Biochemist: A tyrosine near the end of the chain marks the site on our target, a RelE/ParE family toxin from a type II toxin-antitoxin system of Methanomicrobia.

The target sequence is: MYNVLINKDAQKYVDSLTEKSKRQVKKKLEMLKDNPHPGRADKKKLQLPNYDLFWMHVSRSYTIFYRIYEEEKTVKVLDIMTIEEAHKKYGML

The starting antibody Fv is: VH: QVQLVQSGAEVQKPGASVKVSCKASGYTSGIIPINWVRQATGQGLEWMGWMDLLDDDAGYAQKFQGRVTLTRNTSISTAYMELTSLRSEDTAVYYCATYVVRIGKDDYALDYWGQGTLVTVSS VL: DIQLTQSPSSLSASVGDSVTITCRASQGIIKYFAWYQQRPGKVPEVLIYAASKLQSGVPSRFSGSGSGTDFTLTISSLQPEDVATYYCQKYHGSLLTFGQGTRLEIK

In silico complex, binder last:
Amino acid sequence: MYNVLINKDAQKYVDSLTEKSKRQVKKKLEMLKDNPHPGRADKKKLQLPNYDLFWMHVSRSYTIFYRIYEEEKTVKVLDIMTIEEAHKKYGML
Amino acid sequence: QVQLVQSGAEVQKPGASVKVSCKASGYTSGIIPINWVRQATGQGLEWMGWMDLLDDDAGYAQKFQGRVTLTRNTSISTAYMELTSLRSEDTAVYYCATYVVRIGKDDYALDYWGQGTLVTVSS
Amino acid sequence: DIQLTQSPSSLSASVGDSVTITCRASQGIIKYFAWYQQRPGKVPEVLIYAASKLQSGVPSRFSGSGSGTDFTLTISSLQPEDVATYYCQKYHGSLLTFGQGTRLEIK
Repeated sequence: MYNVLINKDAQKYVDSLTEKSKRQVKKKLEMLKDNPHPGRADKKKLQLPNYDLFWMHVSRSYTIFYRIYEEEKTVKVLDIMTIEEAHKKYGML
Repeated sequence: QVQLVQSGAEVQKPGASVKVSCKASGYTSGIIPINWVRQATGQGLEWMGWMDLLDDDAGYAQKFQGRVTLTRNTSISTAYMELTSLRSEDTAVYYCATYVVRIGKDDYALDYWGQGTLVTVSS
Repeated sequence: DIQLTQSPSSLSASVGDSVTITCRASQGIIKYFAWYQQRPGKVPEVLIYAASKLQSGVPSRFSGSGSGTDFTLTISSLQPEDVATYYCQKYHGSLLTFGQGTRLEIK
């Protein structure tokens, strides 16, 4: 099992969501405890020069960006935003 | 447009420390991987390490391990590089540099550079 | 550690010449291979990324090629503003390495 850490600003974003959206995001975050690695189609990897960046969608509404620290069995959530914001910031389809 | 603005020139004595700042602006993304590169007068470029502005984690070149500490203050979009136990051979211009993270892009280079900070170490 | 060795260390050429700079890596398979130009008194700028892709705004007289351990930067029809030091760079295992540089002068 992985420890899942969330940075301060990402936690603030989650706290600002409606209760329904908050539950949907938290459910997806819990999945990272079991398996944060890309599988059939729900988690993706972007290889950057300095580290591997991972991302996944929540209910066609949100995108979660995270890193995996395999040796420490830790996932660190870096950023959470709407899919539209993710497309604007990072060019996602 | 992405801009990186660095702190001003420093003069230090051997054995002292220096801390250079790098303020990022014009970003549309929250993920900002700041890399540090130095260049002694008339010499080549030397990579020192990296840190993302969203995260406390950093990576260091082996040569600088133990003497360089990278930190950040996310609320003001600023990265810091501190070099300790300074020697005369640490006299150099210190740059911060970054790239813009894009999903679907798998080929990167350091696209944006700060103006550089001259650090002079002399008795 | 992967070392990058550029050749030549310096060169002098005339306006209109075609020049070639090579970069050799001590180990093969390099992702994120790039070429940088640093004009006198200026900060480095990307010319080529992904070994062969031209950065936006860079004149088409610059081209890059190569793979594995051997990479080449070519400047066709050299111009006066190309006086600079050129650096190759690679990323490997989250680490970056620069070549030692090639100083280009116009005679």

Structural biologist: All the structures and binding effects I describe are computed predictions, not laboratory measurements. H: and L: mark the heavy and light chains, each numbered sequentially, and target residues have no prefix. Your tyrosine is Y90. Each variant is built on, and compared with, the best design so far, the reference.

Biochemist: L:K31 hydrogen-bonds to Q47, and L:S94 rests against N50. Should I expect L:K31->Q with L:S94->N to leave binding intact, or change it?

Structural biologist: Leave it intact, by prediction, so the reference stays. L:N94 still meets N50, while L:Q31 only grazes Q47, suggesting that hydrogen bond is dispensable.

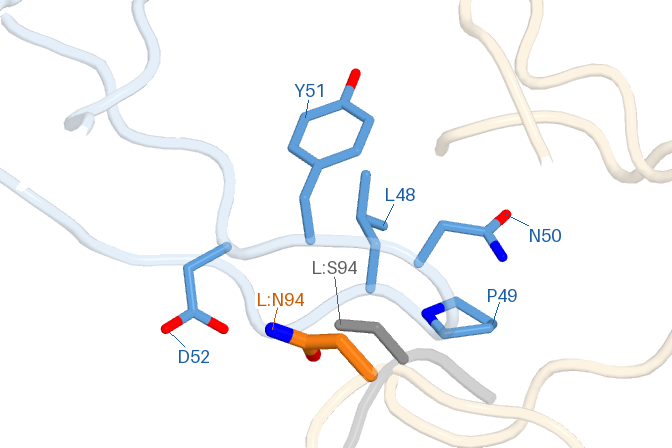
L:S94->N near P49, N50 and Y51, with the old side chain gray, the new one orange and target residues blue. Throughout, dashed lines are the polar contacts of just the one model drawn; the text follows the consensus of the predictions, so the two can differ.

Biochemist: H:Y99 and H:Y108 lie against L48 and P49, and H:Y99 hydrogen-bonds to N50. Is H:Y99->Q with H:Y108->W likely to gain or lose affinity?

Structural biologist: It is predicted to lose a great deal. The model cannot place this variant reliably, so there are no new contacts to interpret. Removing one ring and enlarging another may spoil the fit around P49.

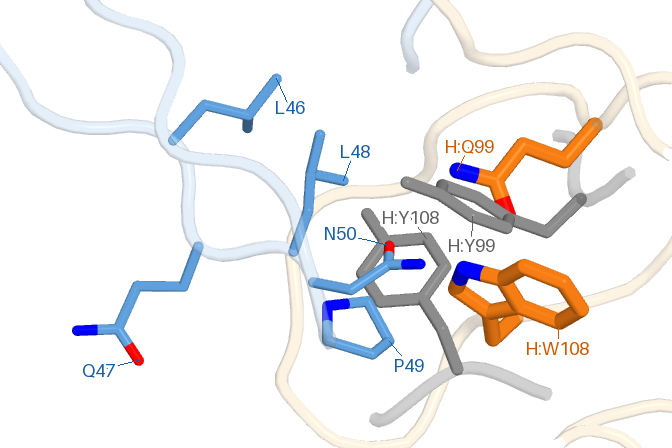
H:Y99->Q and H:Y108->W beside target residues L46 through N50.

Biochemist: H:R102 leans on Y90. Does H:R102->Y, with H:Y99->F beside L48, P49 and N50, represent an improvement?

Structural biologist: No, a predicted regression. H:F99 keeps P49 but loses L48 and, lacking a hydroxyl, the N50 bond. H:Y102 only brushes L46 and Y90. Either edit could be responsible.

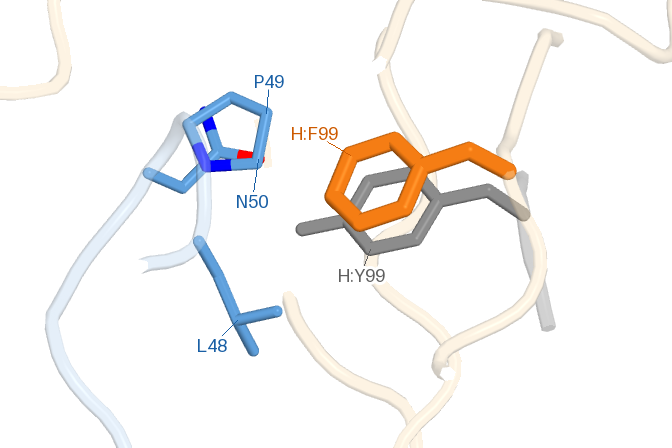
H:Y99->F with L48, P49 and N50.

Biochemist: L:Y32 touches L48 and P49 and hydrogen-bonds to the Q47 backbone. Is L:Y32->S predicted to bind more strongly?

Structural biologist: No, it appears comparable, and is not kept. Serine makes no lasting contact, and L:K31 also loses its Q47 bond. This edge of the interface probably contributes little.

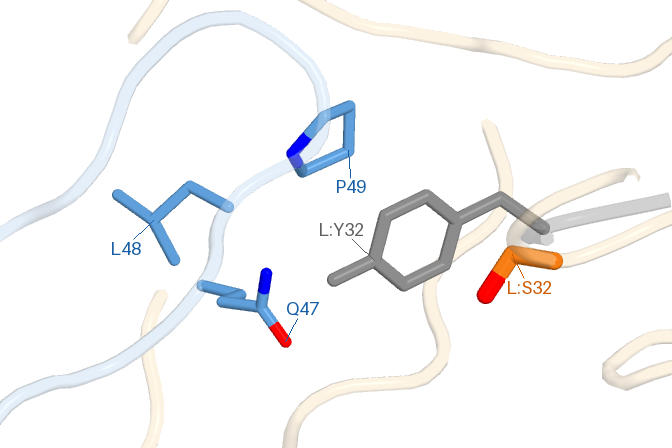
L:Y32->S with Q47, L48 and P49.

Biochemist: H:P33 hardly reaches N50. Does H:P33->D undermine what the reference does well?

Structural biologist: Yes, predicted binding weakens. Aspartate hydrogen-bonds to N50 and nearby residues gain contacts, but H:I31 loses L53 and its Y90 bond, and H:D57 loses its salt bridge to R67. Accommodating a charge here may displace the neighbouring loops.

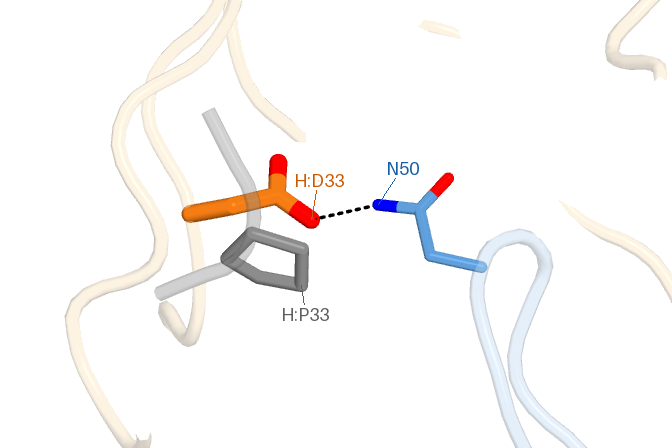
H:P33->D beside N50.

Biochemist: H:D52 sits against Y51 and hydrogen-bonds to it. Should I expect H:D52->S to change binding?

Structural biologist: Yes, for the better in the model, making this the reference. Serine preserves those interactions and H:V101 gains L46, although H:D55 loses its links to Y69 and K76, and H:I31 its Y90 bond. A small neutral hydroxyl may suit Y51 without crowding negative charge near H:D55 and H:D57.

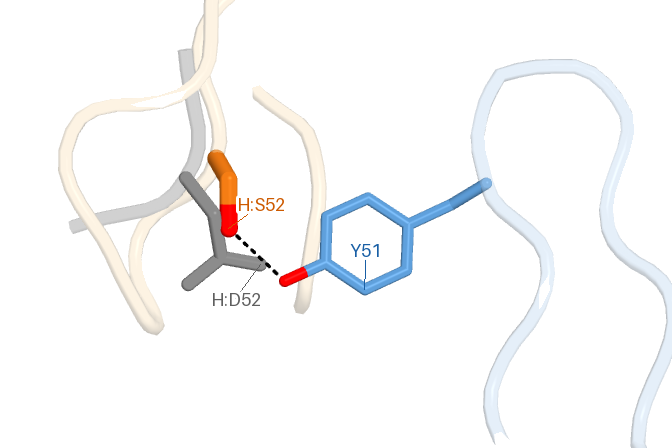
H:D52->S beside Y51.

Biochemist: H:Y27 hydrogen-bonds to the backbone of K88 and K89, and both it and H:S29 touch K89. Would H:Y27->D with H:S29->Y be expected to gain or lose affinity?

Structural biologist: Likely neither; computed affinity holds, and the reference stands. H:D27 lets go of the target, while H:Y29 lies against K89. This margin seems tolerant.

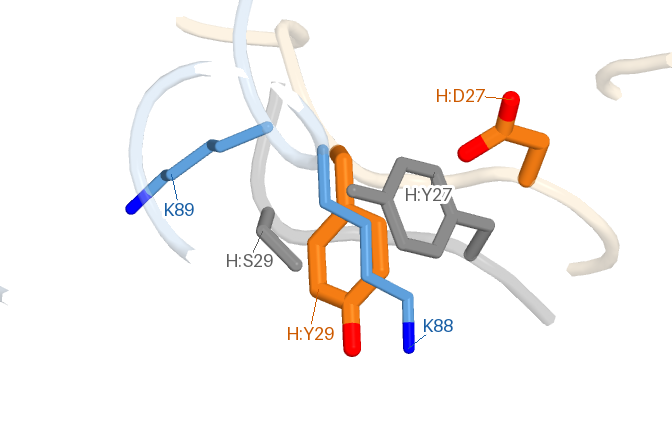
H:Y27->D and H:S29->Y with K88 and K89.

Biochemist: L:I29 has no consistent contact with the target. Is L:I29->N an improvement?

Structural biologist: No, modelled binding worsens. Asparagine makes no steady contact either, yet H:V101 loses L48 and Y90, and H:I103 loses its backbone bond to Y90. The effect looks indirect, by a route the contacts don't reveal.

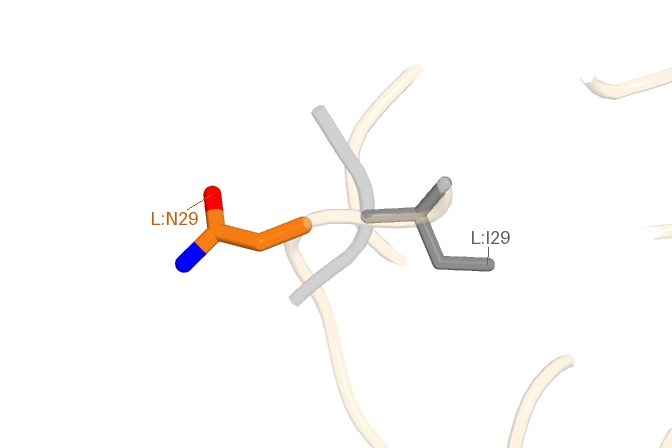
L:I29->N, with no target residue close enough to draw.

Biochemist: H:S52 bonds to Y51, and H:V101 nestles among L46, L48 and Y90. Is H:S52->K with H:V101->I predicted to bind more strongly?

Structural biologist: No, the prediction is weaker binding. Lysine touches Y51 without the hydrogen bond and puts positive charge near R67, which loses its salbridge to H:D55. H:I101 misses L46. Repulsion is plausible, but the edits aren't separated.

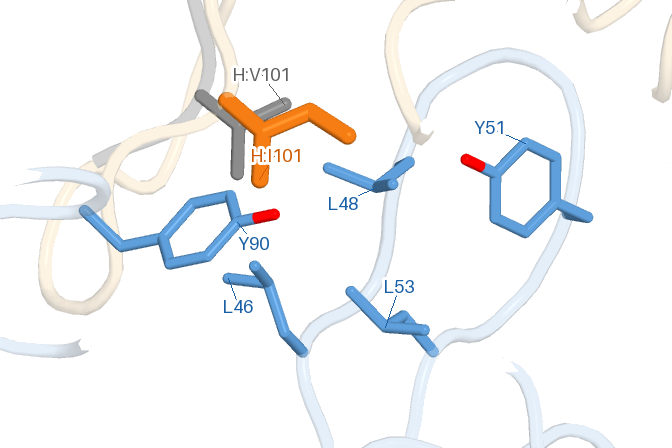
H:V101->I among L46, L48, Y51, L53 and Y90.

Biochemist: L:Y91 presses against P49. Does L:Y91->K undermine the reference?

Structural biologist: Yes, according to the prediction. Lysine still reaches P49, but despite gains elsewhere, H:V101 loses L48 and H:I103 loses W55. A flexible, charged chain probably supports proline less well than a flat ring.

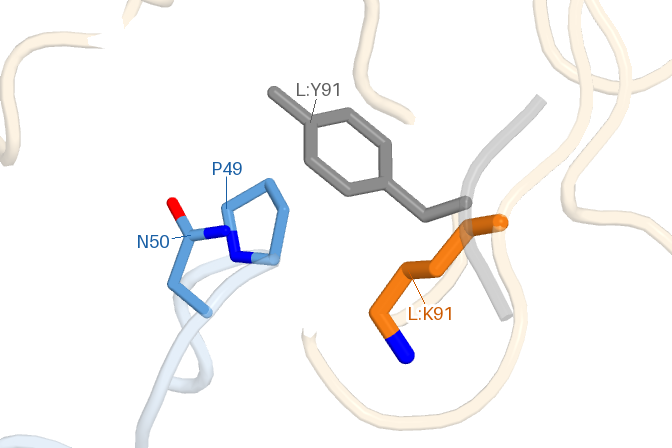
L:Y91->K with P49 and N50.

Biochemist: Neither H:I34 nor L:I29 steadily touches the target. Should I expect H:I34->M with L:I29->N to leave binding intact, or change it?

Structural biologist: Predicted binding improves, and both edits enter the reference. Neither new residue engages the target; H:D106 gains Q47, while H:Y99 loses its N50 bond. Since L:I29->N alone fares worse, methionine appears to make the difference in this pairing, perhaps through packing beneath the loops.

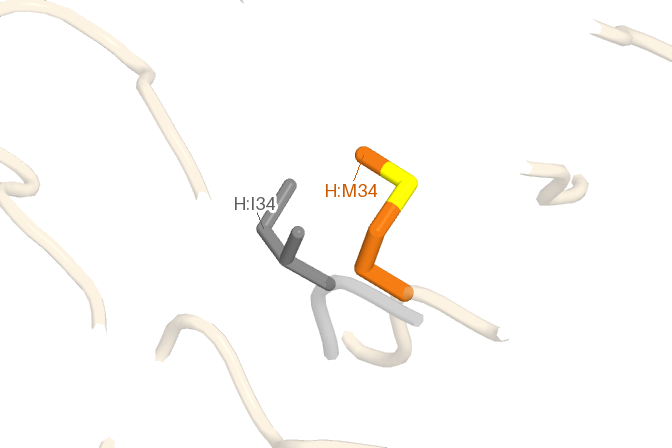
H:I34->M, with no target residue near enough to show.

Biochemist: H:P33 and H:L110 have no stable target contact in this reference. Is H:P33->I with H:L110->F likely to gain or lose affinity?

Structural biologist: A gain is predicted, so this becomes the reference. H:I33 settles against Y51, and H:I103 adds L93. A hydrophobic side chain may suit this spot better than the earlier aspartate, though H:F110, still clear of the target, could contribute from within.

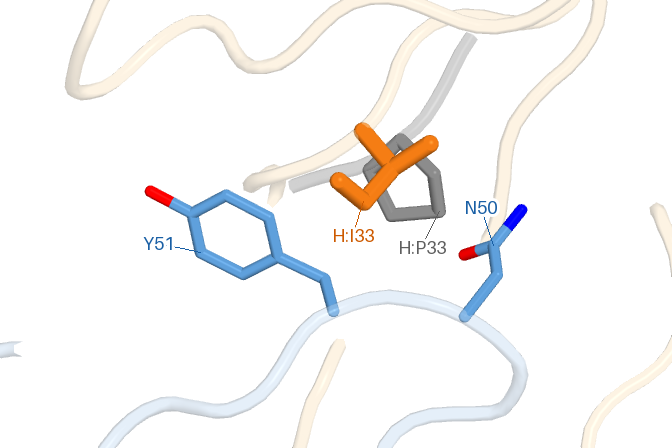
H:P33->I with N50 and Y51.

Biochemist: H:Y99 and H:Y108 now both rest on P49. Does H:Y99->R with H:Y108->F represent an improvement?

Structural biologist: No, a computed regression. H:F108 spans Q47, L48 and P49, but H:R99 disengages and H:V101 loses Y90. Each variant replacing H:Y99 fares worse, suggesting that tyrosine matters, although it never changes alone.

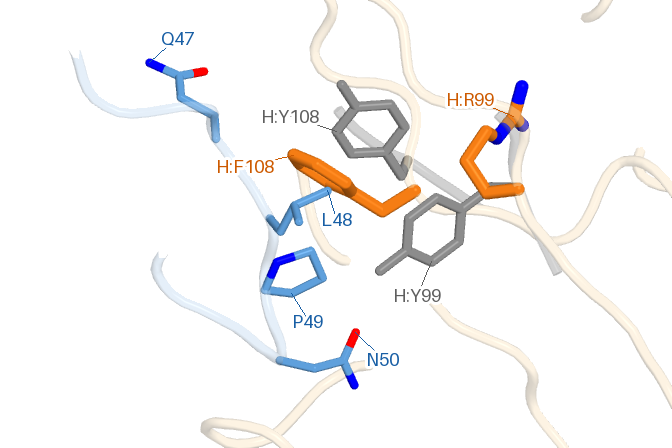
H:Y99->R and H:Y108->F beside Q47 through N50.

Biochemist: H:S52 hydrogen-bonds to Y51, and L:Y32 contacts P49. Is H:S52->A with L:Y32->W predicted to bind more strongly?

Structural biologist: No, more weakly in the model. Alanine touches Y51 but cannot make that bond. Tryptophan covers L48 and P49, while H:L54 loses L53 and H:V101 loses L46. The missing hydroxyl or the added bulk could explain it.

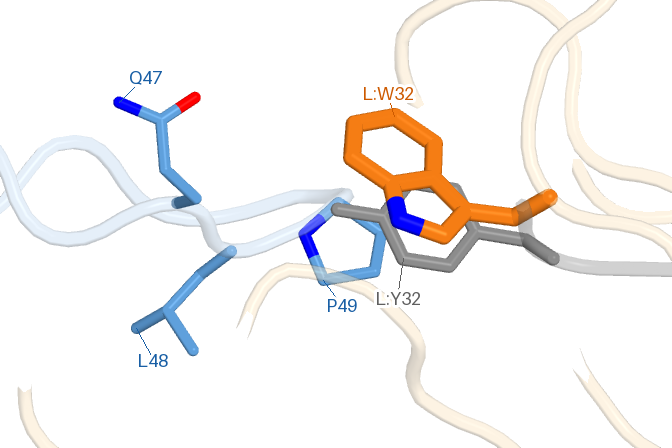
L:Y32->W with Q47, L48 and P49.

Biochemist: Returning to L:Y91 against P49, does L:Y91->F undermine the reference?

Structural biologist: No, it keeps pace in predicted binding, and the reference is unchanged. Phenylalanine retains P49. Taken with the lysine result, this suggests the ring matters more than its hydroxyl.

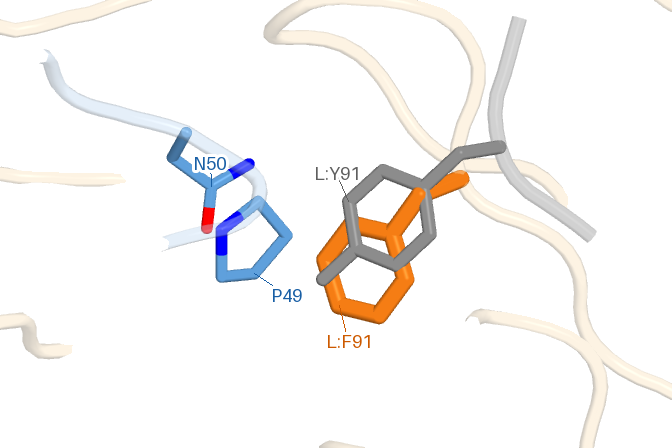
L:Y91->F with P49 and N50.

Biochemist: H:G30 bonds backbone to backbone with K89. H:R102 touches Y90 and hydrogen-bonds to the K88 and K89 backbone. Should I expect H:G30->K with H:R102->W to change binding?

Structural biologist: Yes, for the worse, as modelled. H:K30 bonds to the K88 backbone and touches K89. H:W102 lies against Y90 and G91 without arginine's hydrogen bonds. This helix end may prefer arginine's donors, or the binder's loop may need glycine's flexibility.

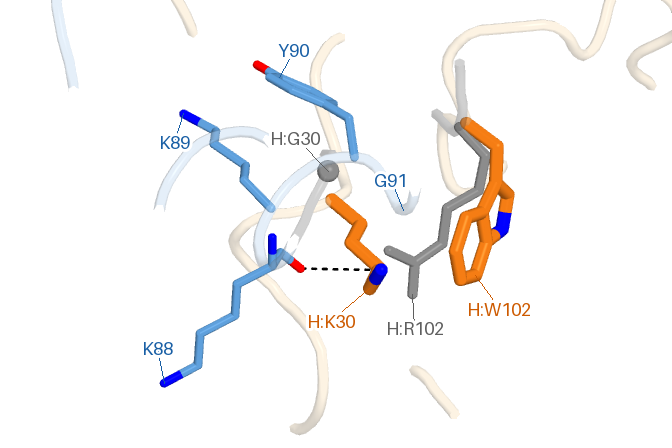
H:G30->K and H:R102->W with K88, K89, Y90 and G91.

Biochemist: Which design is best overall?

Structural biologist: The one carrying H:P33->I, H:I34->M, H:D52->S, H:L110->F and L:I29->N. Its predicted binding is far better than the starting design's, and its interface is modelled with confidence.

Its sequence is: VH: QVQLVQSGAEVQKPGASVKVSCKASGYTSGIIIMNWVRQATGQGLEWMGWMSLLDDDAGYAQKFQGRVTLTRNTSISTAYMELTSLRSEDTAVYYCATYVVRIGKDDYAFDYWGQGTLVTVSS VL: DIQLTQSPSSLSASVGDSVTITCRASQGNIKYFAWYQQRPGKVPEVLIYAASKLQSGVPSRFSGSGSGTDFTLTISSLQPEDVATYYCQKYHGSLLTFGQGTRLEIK

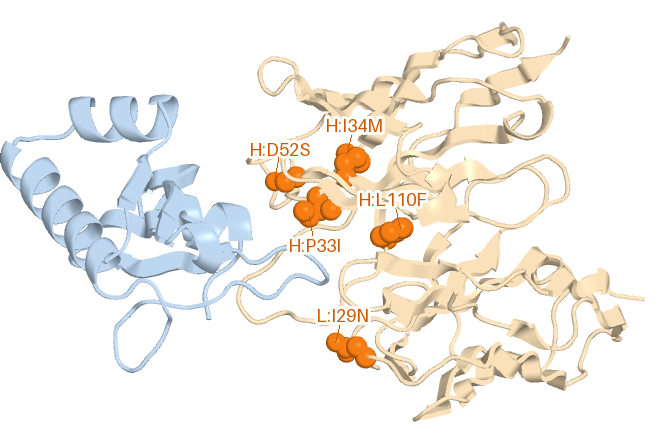
The whole final complex, with the target pale blue, the binder pale orange and side chains that differ from the start as orange spheres.

Biochemist: So what does this target want from a binder?

Structural biologist: The predictions favor hydrophobic side chains at H:V101 and H:I103 against the patch formed by L46, L48, W55 and Y90, with H:G30 and H:R102 hydrogen-bonding to the adjacent backbone. Around P49 they favor aromatic rings, particularly tyrosine at H:Y99 and either tyrosine or phenylalanine at L:Y91. Y51 appears to suit a small hydroxyl at H:S52 beside hydrophobic H:I33 and H:W50, while acidic H:D55 and H:D57 pair with R67. Supporting positions such as H:M34 seem to matter without direct contact.

They argue against charge at heavy-chain positions 33 and 52 or light-chain position 91 and, less certainly because those edits come in pairs, against replacing H:Y99 or H:R102.